Designing a nanobody against a bacterial toxin

A leucine stands out from a helix of the target, a bacterial toxin, with a phenylalanine beside it and exposed backbone nearby. This site faces our binder, a nanobody with three binding loops, CDR1 to CDR3, on a supporting framework. Every structure and outcome here is a model's prediction, unverified by experiment.

Target sequence: MTGPEIEFEWDDAKSDACFEERGFDFEYAAQIFLGPVLQKPDDRKEYGEPRIRAAGLIEGIPFMVVYTVRGTCLRIISARKMHRKEWIKWQN

Starting nanobody: QLQLVESGGGLVQAGGSMRLSCAASGSISGYIYGWHRQAPGKQRELVAAIYGDLIRYDDSVKGRFTISRDNTKNTVYLQMNSLKVEDTAVYYCARKDSENLDYYYWGQGTQVTVSS

Co-folded model of the target and the binder:
């Protein structure tokens, strides 16, 4: 069996805010998942549901995407560019 | 079990073109598919990936390679134009595991050799 289909979702208002503030939206940030990603649990605080931090490159620029699994969907919670030092540390 | 079978590889002159095919044993819609390659003595590297309308290319192949799919034939393609000797490698079809996006299912690979 091949497992469930991948479906991305997000809060449209959060994605729009990200675009206005940072110059990219969550659809753009989802591109990291098309290539290699390094993932870690997001345990910085109690969220009521598991969150995952995923780091990957888009055109050589590192991005961090925080998401959670809801049913069969991958729900993107936030996205940002990573600082160079942060990206290097993430790979170790 | 998911099976991925690559075809279309072979010998081609530099500047030439070649199309690779990846036949999947099940539906490809809704999954992340890609082509990776491995040259002798090097690590396997991403060449191109597709998910729905999202497409990503490695910088070394942009403008020369095109990834596409045919959902009715459960087949992913890689059209390779303006081939260079440095494109010589074993090309692998890959699908990401939908439950663990760190992992891939791999095909057996097909050899592409670009002669000068």

Residues are numbered sequentially along each chain, not by an antibody scheme, making that leucine target L34. Each step makes replacements in the running best, initially the starting nanobody, and is compared with it. Only improvements are carried forward.

Step 1. Does the nanobody bind the target better with Y51->L and K96->R? Prediction: No, far worse. In CDR2, Y51 hydrogen-bonds to the target's I6 backbone and rests against its I6, F8 and L34. In CDR3, K96 bonds to the backbone of target F33 and G35. The variant cannot be placed reliably. Leucine has no hydrogen-bonding side chain and arginine has a broader tip than lysine, so either could be responsible.

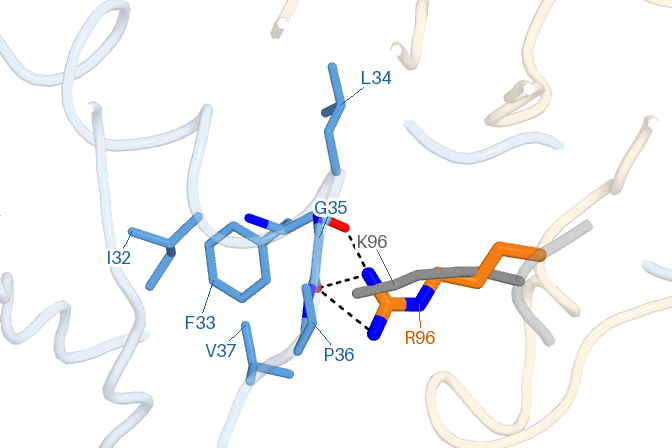
K96->R, with the old side chain in gray, the new one in orange and target residues, including F33, L34 and G35, in blue. Dashes in these pictures mark polar contacts in a single prediction; the description keeps to bonds found in a majority of the models.

Step 2. Weaker or stronger: the binder with L54->F and Y104->Q? Prediction: Much weaker. L54 in CDR2 lies against target L34, while Y104 in CDR3 only grazes target G35 and P36. No convincing complex emerges afterward. Phenylalanine might crowd the helix, or the tyrosine might support its own loop, but these light contacts leave the cause open.

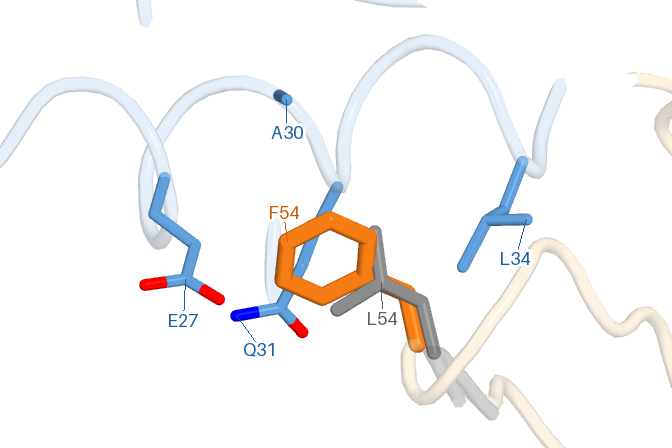
L54->F beside target E27, A30, Q31 and L34.

Step 3. Would K96->Y tighten or loosen the grip on the target? Prediction: Loosen it greatly. This replacement alone leaves the binding position uncertain. Lysine's slender chain ends in an ammonium group that can reach the backbone carbonyls of both target F33 and G35, which a rigid ring probably cannot imitate.

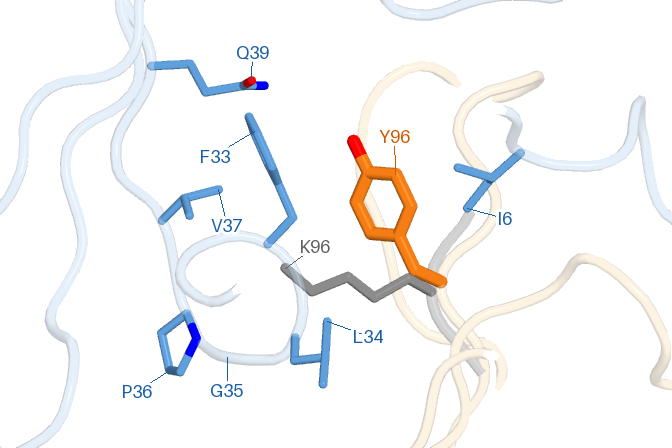
K96->Y, overlaid on the earlier design's pose, near target F33, L34 and G35.

Step 4. Is this binder improved by Y51->I, R56->H and S98->N? Prediction: It appears not; binding worsens sharply. All three original residues hydrogen-bond to target backbone: Y51 to I6, R56 in CDR2 to Q31 and L57, and S98 in CDR3 to P4. The variant finds no dependable fit. Isoleucine lacks a donor, histidine has less reach than arginine, and asparagine is bulkier than serine, so each may contribute.

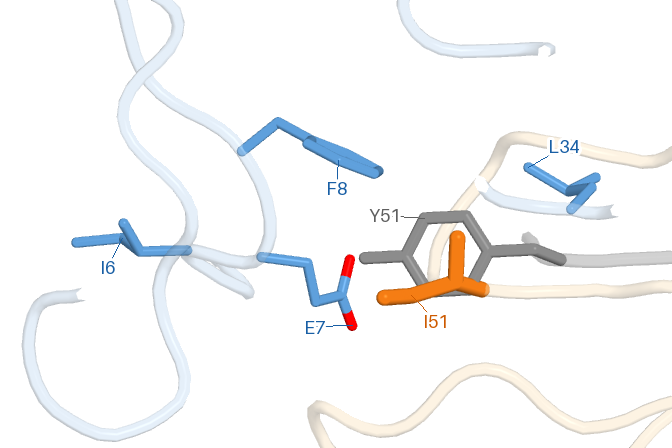
Y51->I beside target I6, F8 and L34.

Step 5. Does the nanobody bind better with Y51->H, R56->L and D102->A? Prediction: No, far worse. H51 keeps the bond to target I6 but leaves target F8 and L34. L56 still touches target L34, without arginine's backbone bonds. In CDR3, A102 rests on target V37, which aspartate only brushed. Binder Y31 and R95 also lose their bonds to target G3 and T2. The lost bonds may add up, but no single replacement can be blamed.

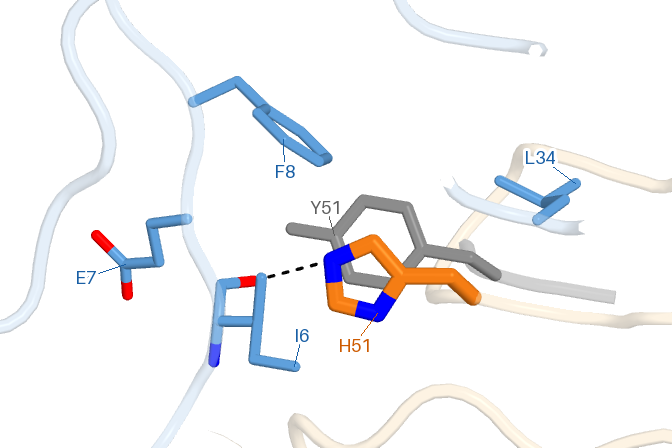
Y51->H beside target I6, F8 and L34.

Step 6. Weaker or stronger: the binder with S29->R, K96->V and E99->W? Prediction: Much weaker. S29 in CDR1 skims target E5, and E99 in CDR3 leans on target P4. The new contacts cannot be read with confidence. Valine cannot supply K96's hydrogen bonds, a plausible cause given step 3, though the two bulky additions may also matter.

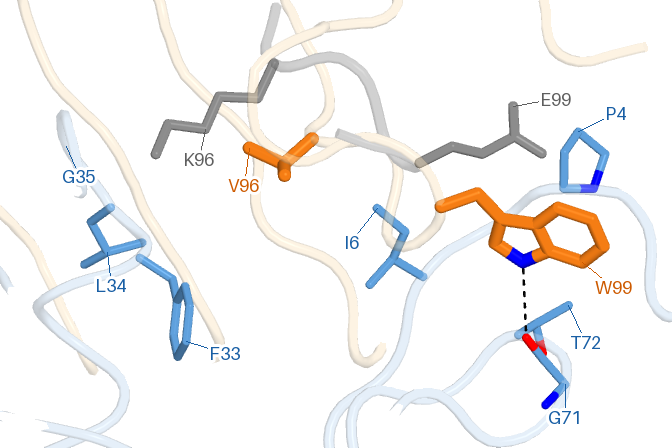
K96->V and E99->W with target P4, I6, F33 and G35.

Step 7. Would L101->P tighten or loosen the grip? Prediction: Loosen it greatly. L101 in CDR3 covers a hydrophobic patch formed by target F33 and L74, and with proline the model settles on no clear complex. Proline has less reach and restricts the backbone, so it may both uncover the patch and distort the loop.

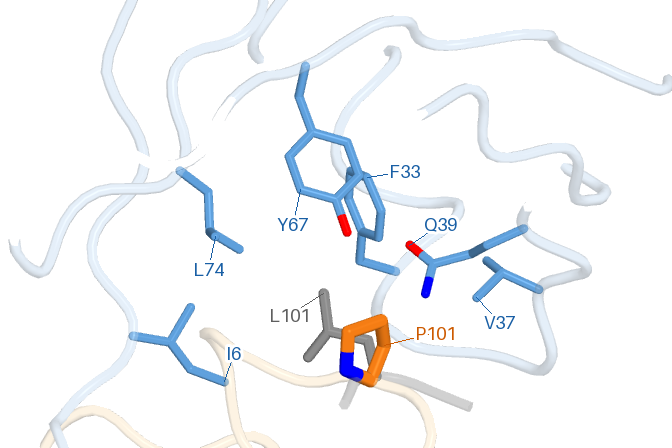
L101->P, overlaid on the earlier design's pose, near target F33, Y67 and L74.

Step 8. Is this binder improved by K96->N? Prediction: It appears not; binding worsens greatly. No trustworthy arrangement remains. Asparagine can donate hydrogen bonds, but it is short and neutral. Polarity alone therefore seems insufficient: engaging the backbone of target F33 and G35 probably takes lysine's length, its charge or both.

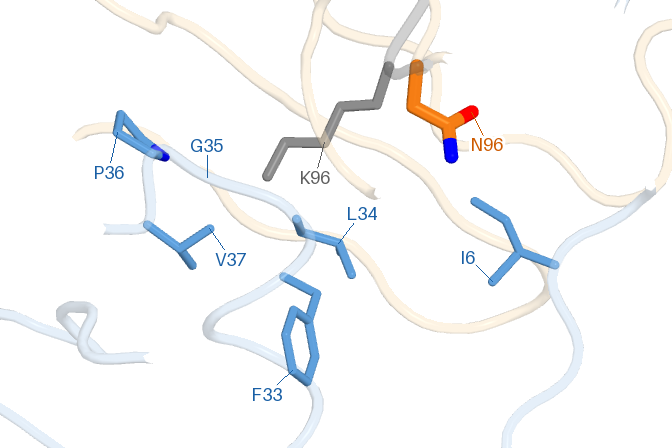
K96->N, overlaid on the earlier design's pose, near target F33, L34 and G35.

Step 9. Does the nanobody bind better with G30->V, Y51->F and S98->Y? Prediction: No, far worse. All three positions meet target I6, with G30 in CDR1 bonding to it backbone to backbone. The variant's placement is unresolved. Phenylalanine lacks Y51's bonding hydroxyl, and the other replacements put bulk where small residues sit close to the target. Any of these could disturb the fit.

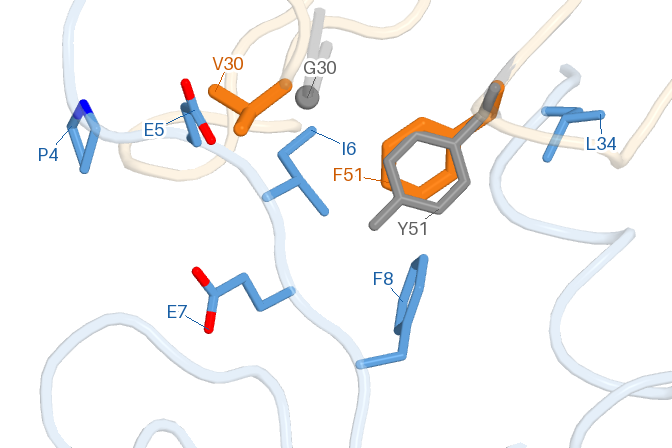
Y51->F and G30->V, overlaid on the earlier design's pose, near target E5, I6 and F8.

Step 10. Weaker or stronger: the binder with G52->R? Prediction: Stronger. G52 in CDR2 makes no lasting contact, whereas arginine forms salt bridges with target E5 and E7. A long, positive side chain suits these two acids flanking target I6, and the new bridges likely explain the gain. R52 joins the running best.

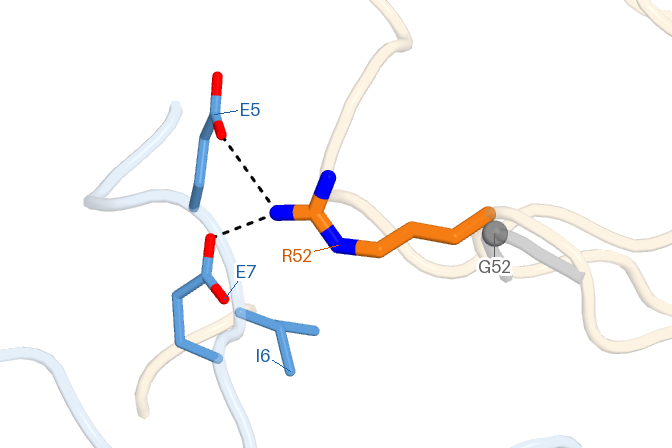
G52->R beside target E5, I6 and E7.

Step 11. Would Y31->W, A49->V and I55->P tighten or loosen the grip? Prediction: Loosen it greatly. Y31 in CDR1 bonds to the target's G3 backbone and lies over its P4 and E5. In CDR2, A49 sits against target L34, which I55 scarcely reaches. The variant has no reliable docking. The missing hydroxyl, crowding by valine and a backbone bent by proline are all possible causes.

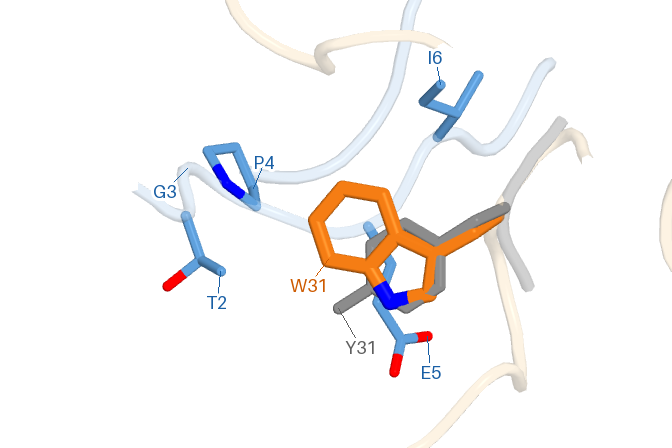
Y31->W beside target G3, P4 and E5.

Step 12. Is this binder improved by L54->F and S98->D? Prediction: It appears not; binding worsens sharply. F54 rests on target E27, which leucine only grazed. D98 touches target G3 but gives up serine's bond to target P4 and contact with target I6. Binder K62 loses its salt bridge to target E59, and R95 its bond to target T2, although N100 gains one to target Q39. Aspartate cannot donate to a backbone carbonyl, which may matter, but F54 also features in step 2's loss.

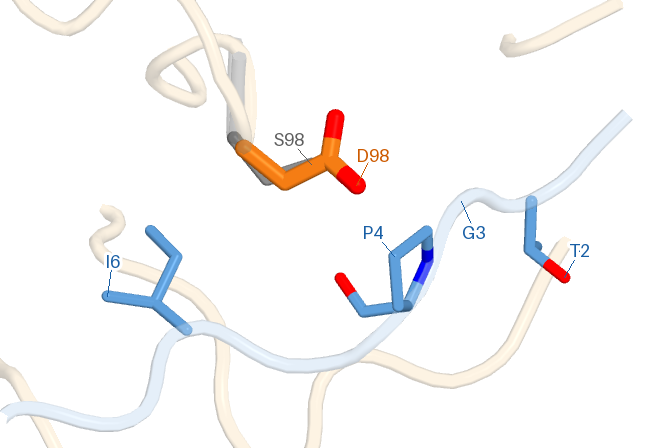
S98->D beside target G3, P4 and I6.

Step 13. Does the nanobody bind better with G30->H and L101->Y? Prediction: No, far worse. H30 keeps the backbone bond to target I6 and presses on target E5, which loses its bridge to binder R52. Y101 retains target L74 but trades target F33 for Q39 and Y67. Binder Y104 also loses a bond to target G35. Histidine may be obstructing the bridge, and tyrosine may fit the hydrophobic patch poorly.

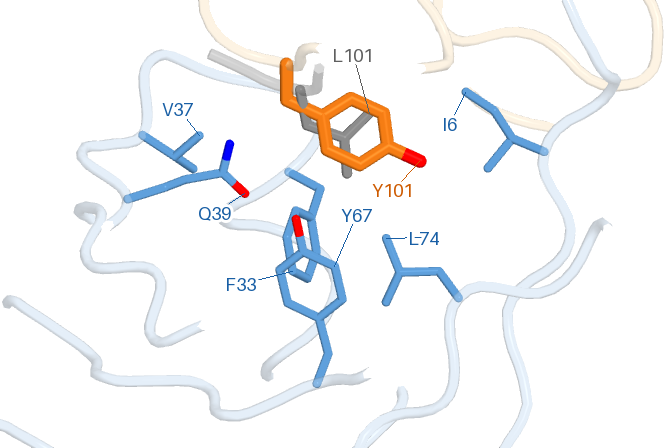
L101->Y among target F33, Q39, Y67 and L74.

Step 14. Weaker or stronger: the binder with Y51->H and D102->Q? Prediction: Stronger. H51 preserves the backbone bond to target I6 and the packing against target I6 and F8, though not L34. D102 merely touched target V37 and Q39, whereas Q102 bonds to the target's Q39 backbone and meets its L38. Glutamine's added reach and amide donor may explain the gain, but the replacements are not separated. Both enter the running best.

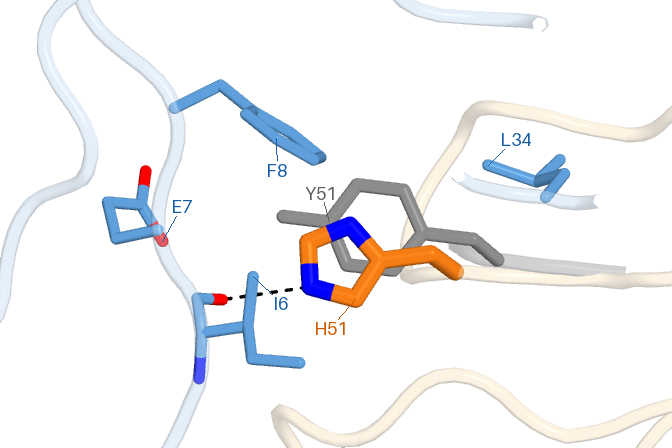
Y51->H with target I6, E7, F8 and L34.

Step 15. Would I28->V tighten or loosen the grip? Prediction: Neither, likely. This CDR1 position has no sustained target contact with either side chain, so trimming one carbon plausibly matters little. The running best keeps I28.

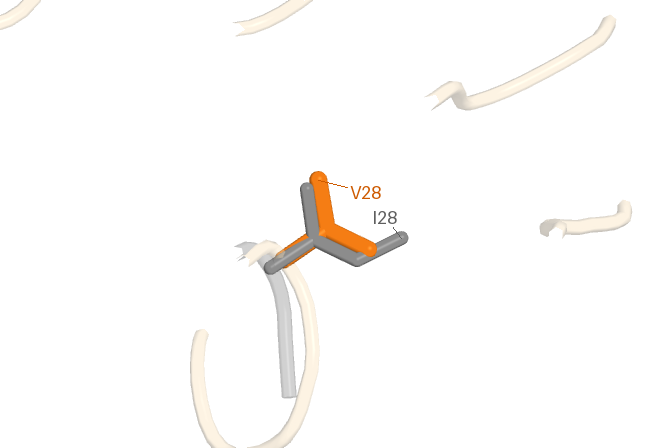
I28->V, with no target residue close enough to be drawn.

Step 16. Is this binder improved by R56->L, E99->Y and Y104->E? Prediction: It appears so. L56 exchanges arginine's backbone bonds for packing against target Q31, L34 and I58, a largely hydrophobic surface. Y99 covers target G3 and P4 as glutamate did, perhaps more snugly, since aromatic rings suit proline. E104 gives up only a glancing touch, and binder H51 now reaches target L34. All three replacements are kept, with credit shared. H51 and L56 also appear in step 5, so that loss may reflect A102 or the different surrounding sequence.

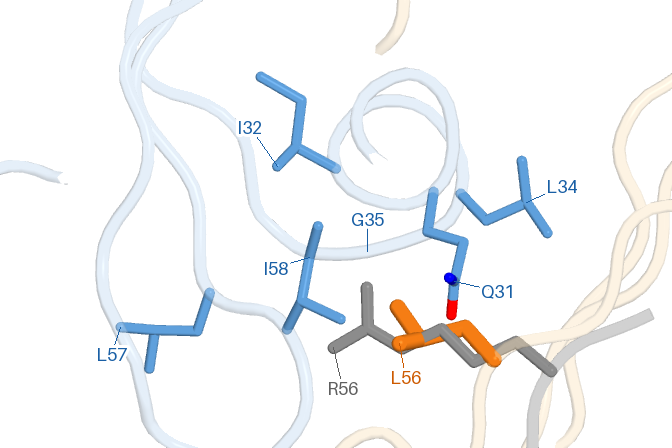
R56->L beside target Q31, L34, L57 and I58.

The best design overall carries Y51->H, G52->R, R56->L, E99->Y, D102->Q and Y104->E. It is predicted to bind far better than the start, with a confidently modelled interface.

Final nanobody: QLQLVESGGGLVQAGGSMRLSCAASGSISGYIYGWHRQAPGKQRELVAAIHRDLILYDDSVKGRFTISRDNTKNTVYLQMNSLKVEDTAVYYCARKDSYNLQYEYWGQGTQVTVSS

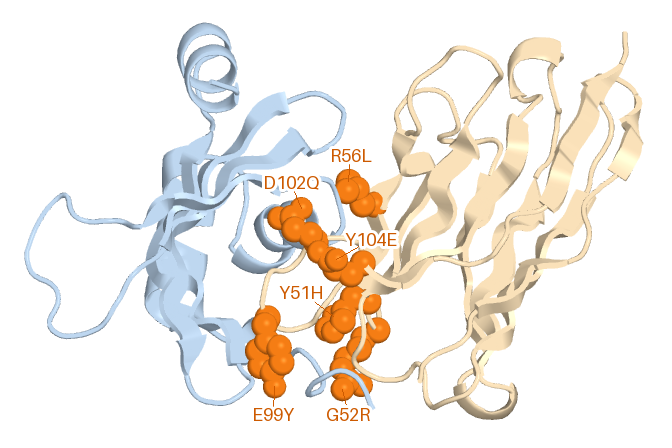
The whole final complex, with the target in pale blue, the binder in pale orange and the side chains that differ from the start as orange spheres.

The predictions favor a binder that surrounds target L34 with nonpolar side chains, here I32, A49, L54 and L56, and covers target F33 and L74 with leucine at 101. They favor arginine at 52, opposite target E5 and E7, the only gain traced to a single replacement. Binder K62 supplies another salt bridge, to target E59.

They also favor hydrogen bonds to exposed target backbone. Lysine at binder position 96 is the clearest case, reaching target F33 and G35. Position 51 appears to need a ring with a donor, histidine or tyrosine, for target I6. Binder G30, Y31, R95 and S98 hold the target's N-terminal stretch, with Y99 packed alongside, while Q102 bonds to the backbone of target V37 in the final complex.

The predictions argue against replacing binder K96 or putting proline at 101. Less certainly, because these replacements come only in groups, they discourage larger residues at 30 and 98, phenylalanine at 54, and a side chain at 51 that cannot hydrogen-bond.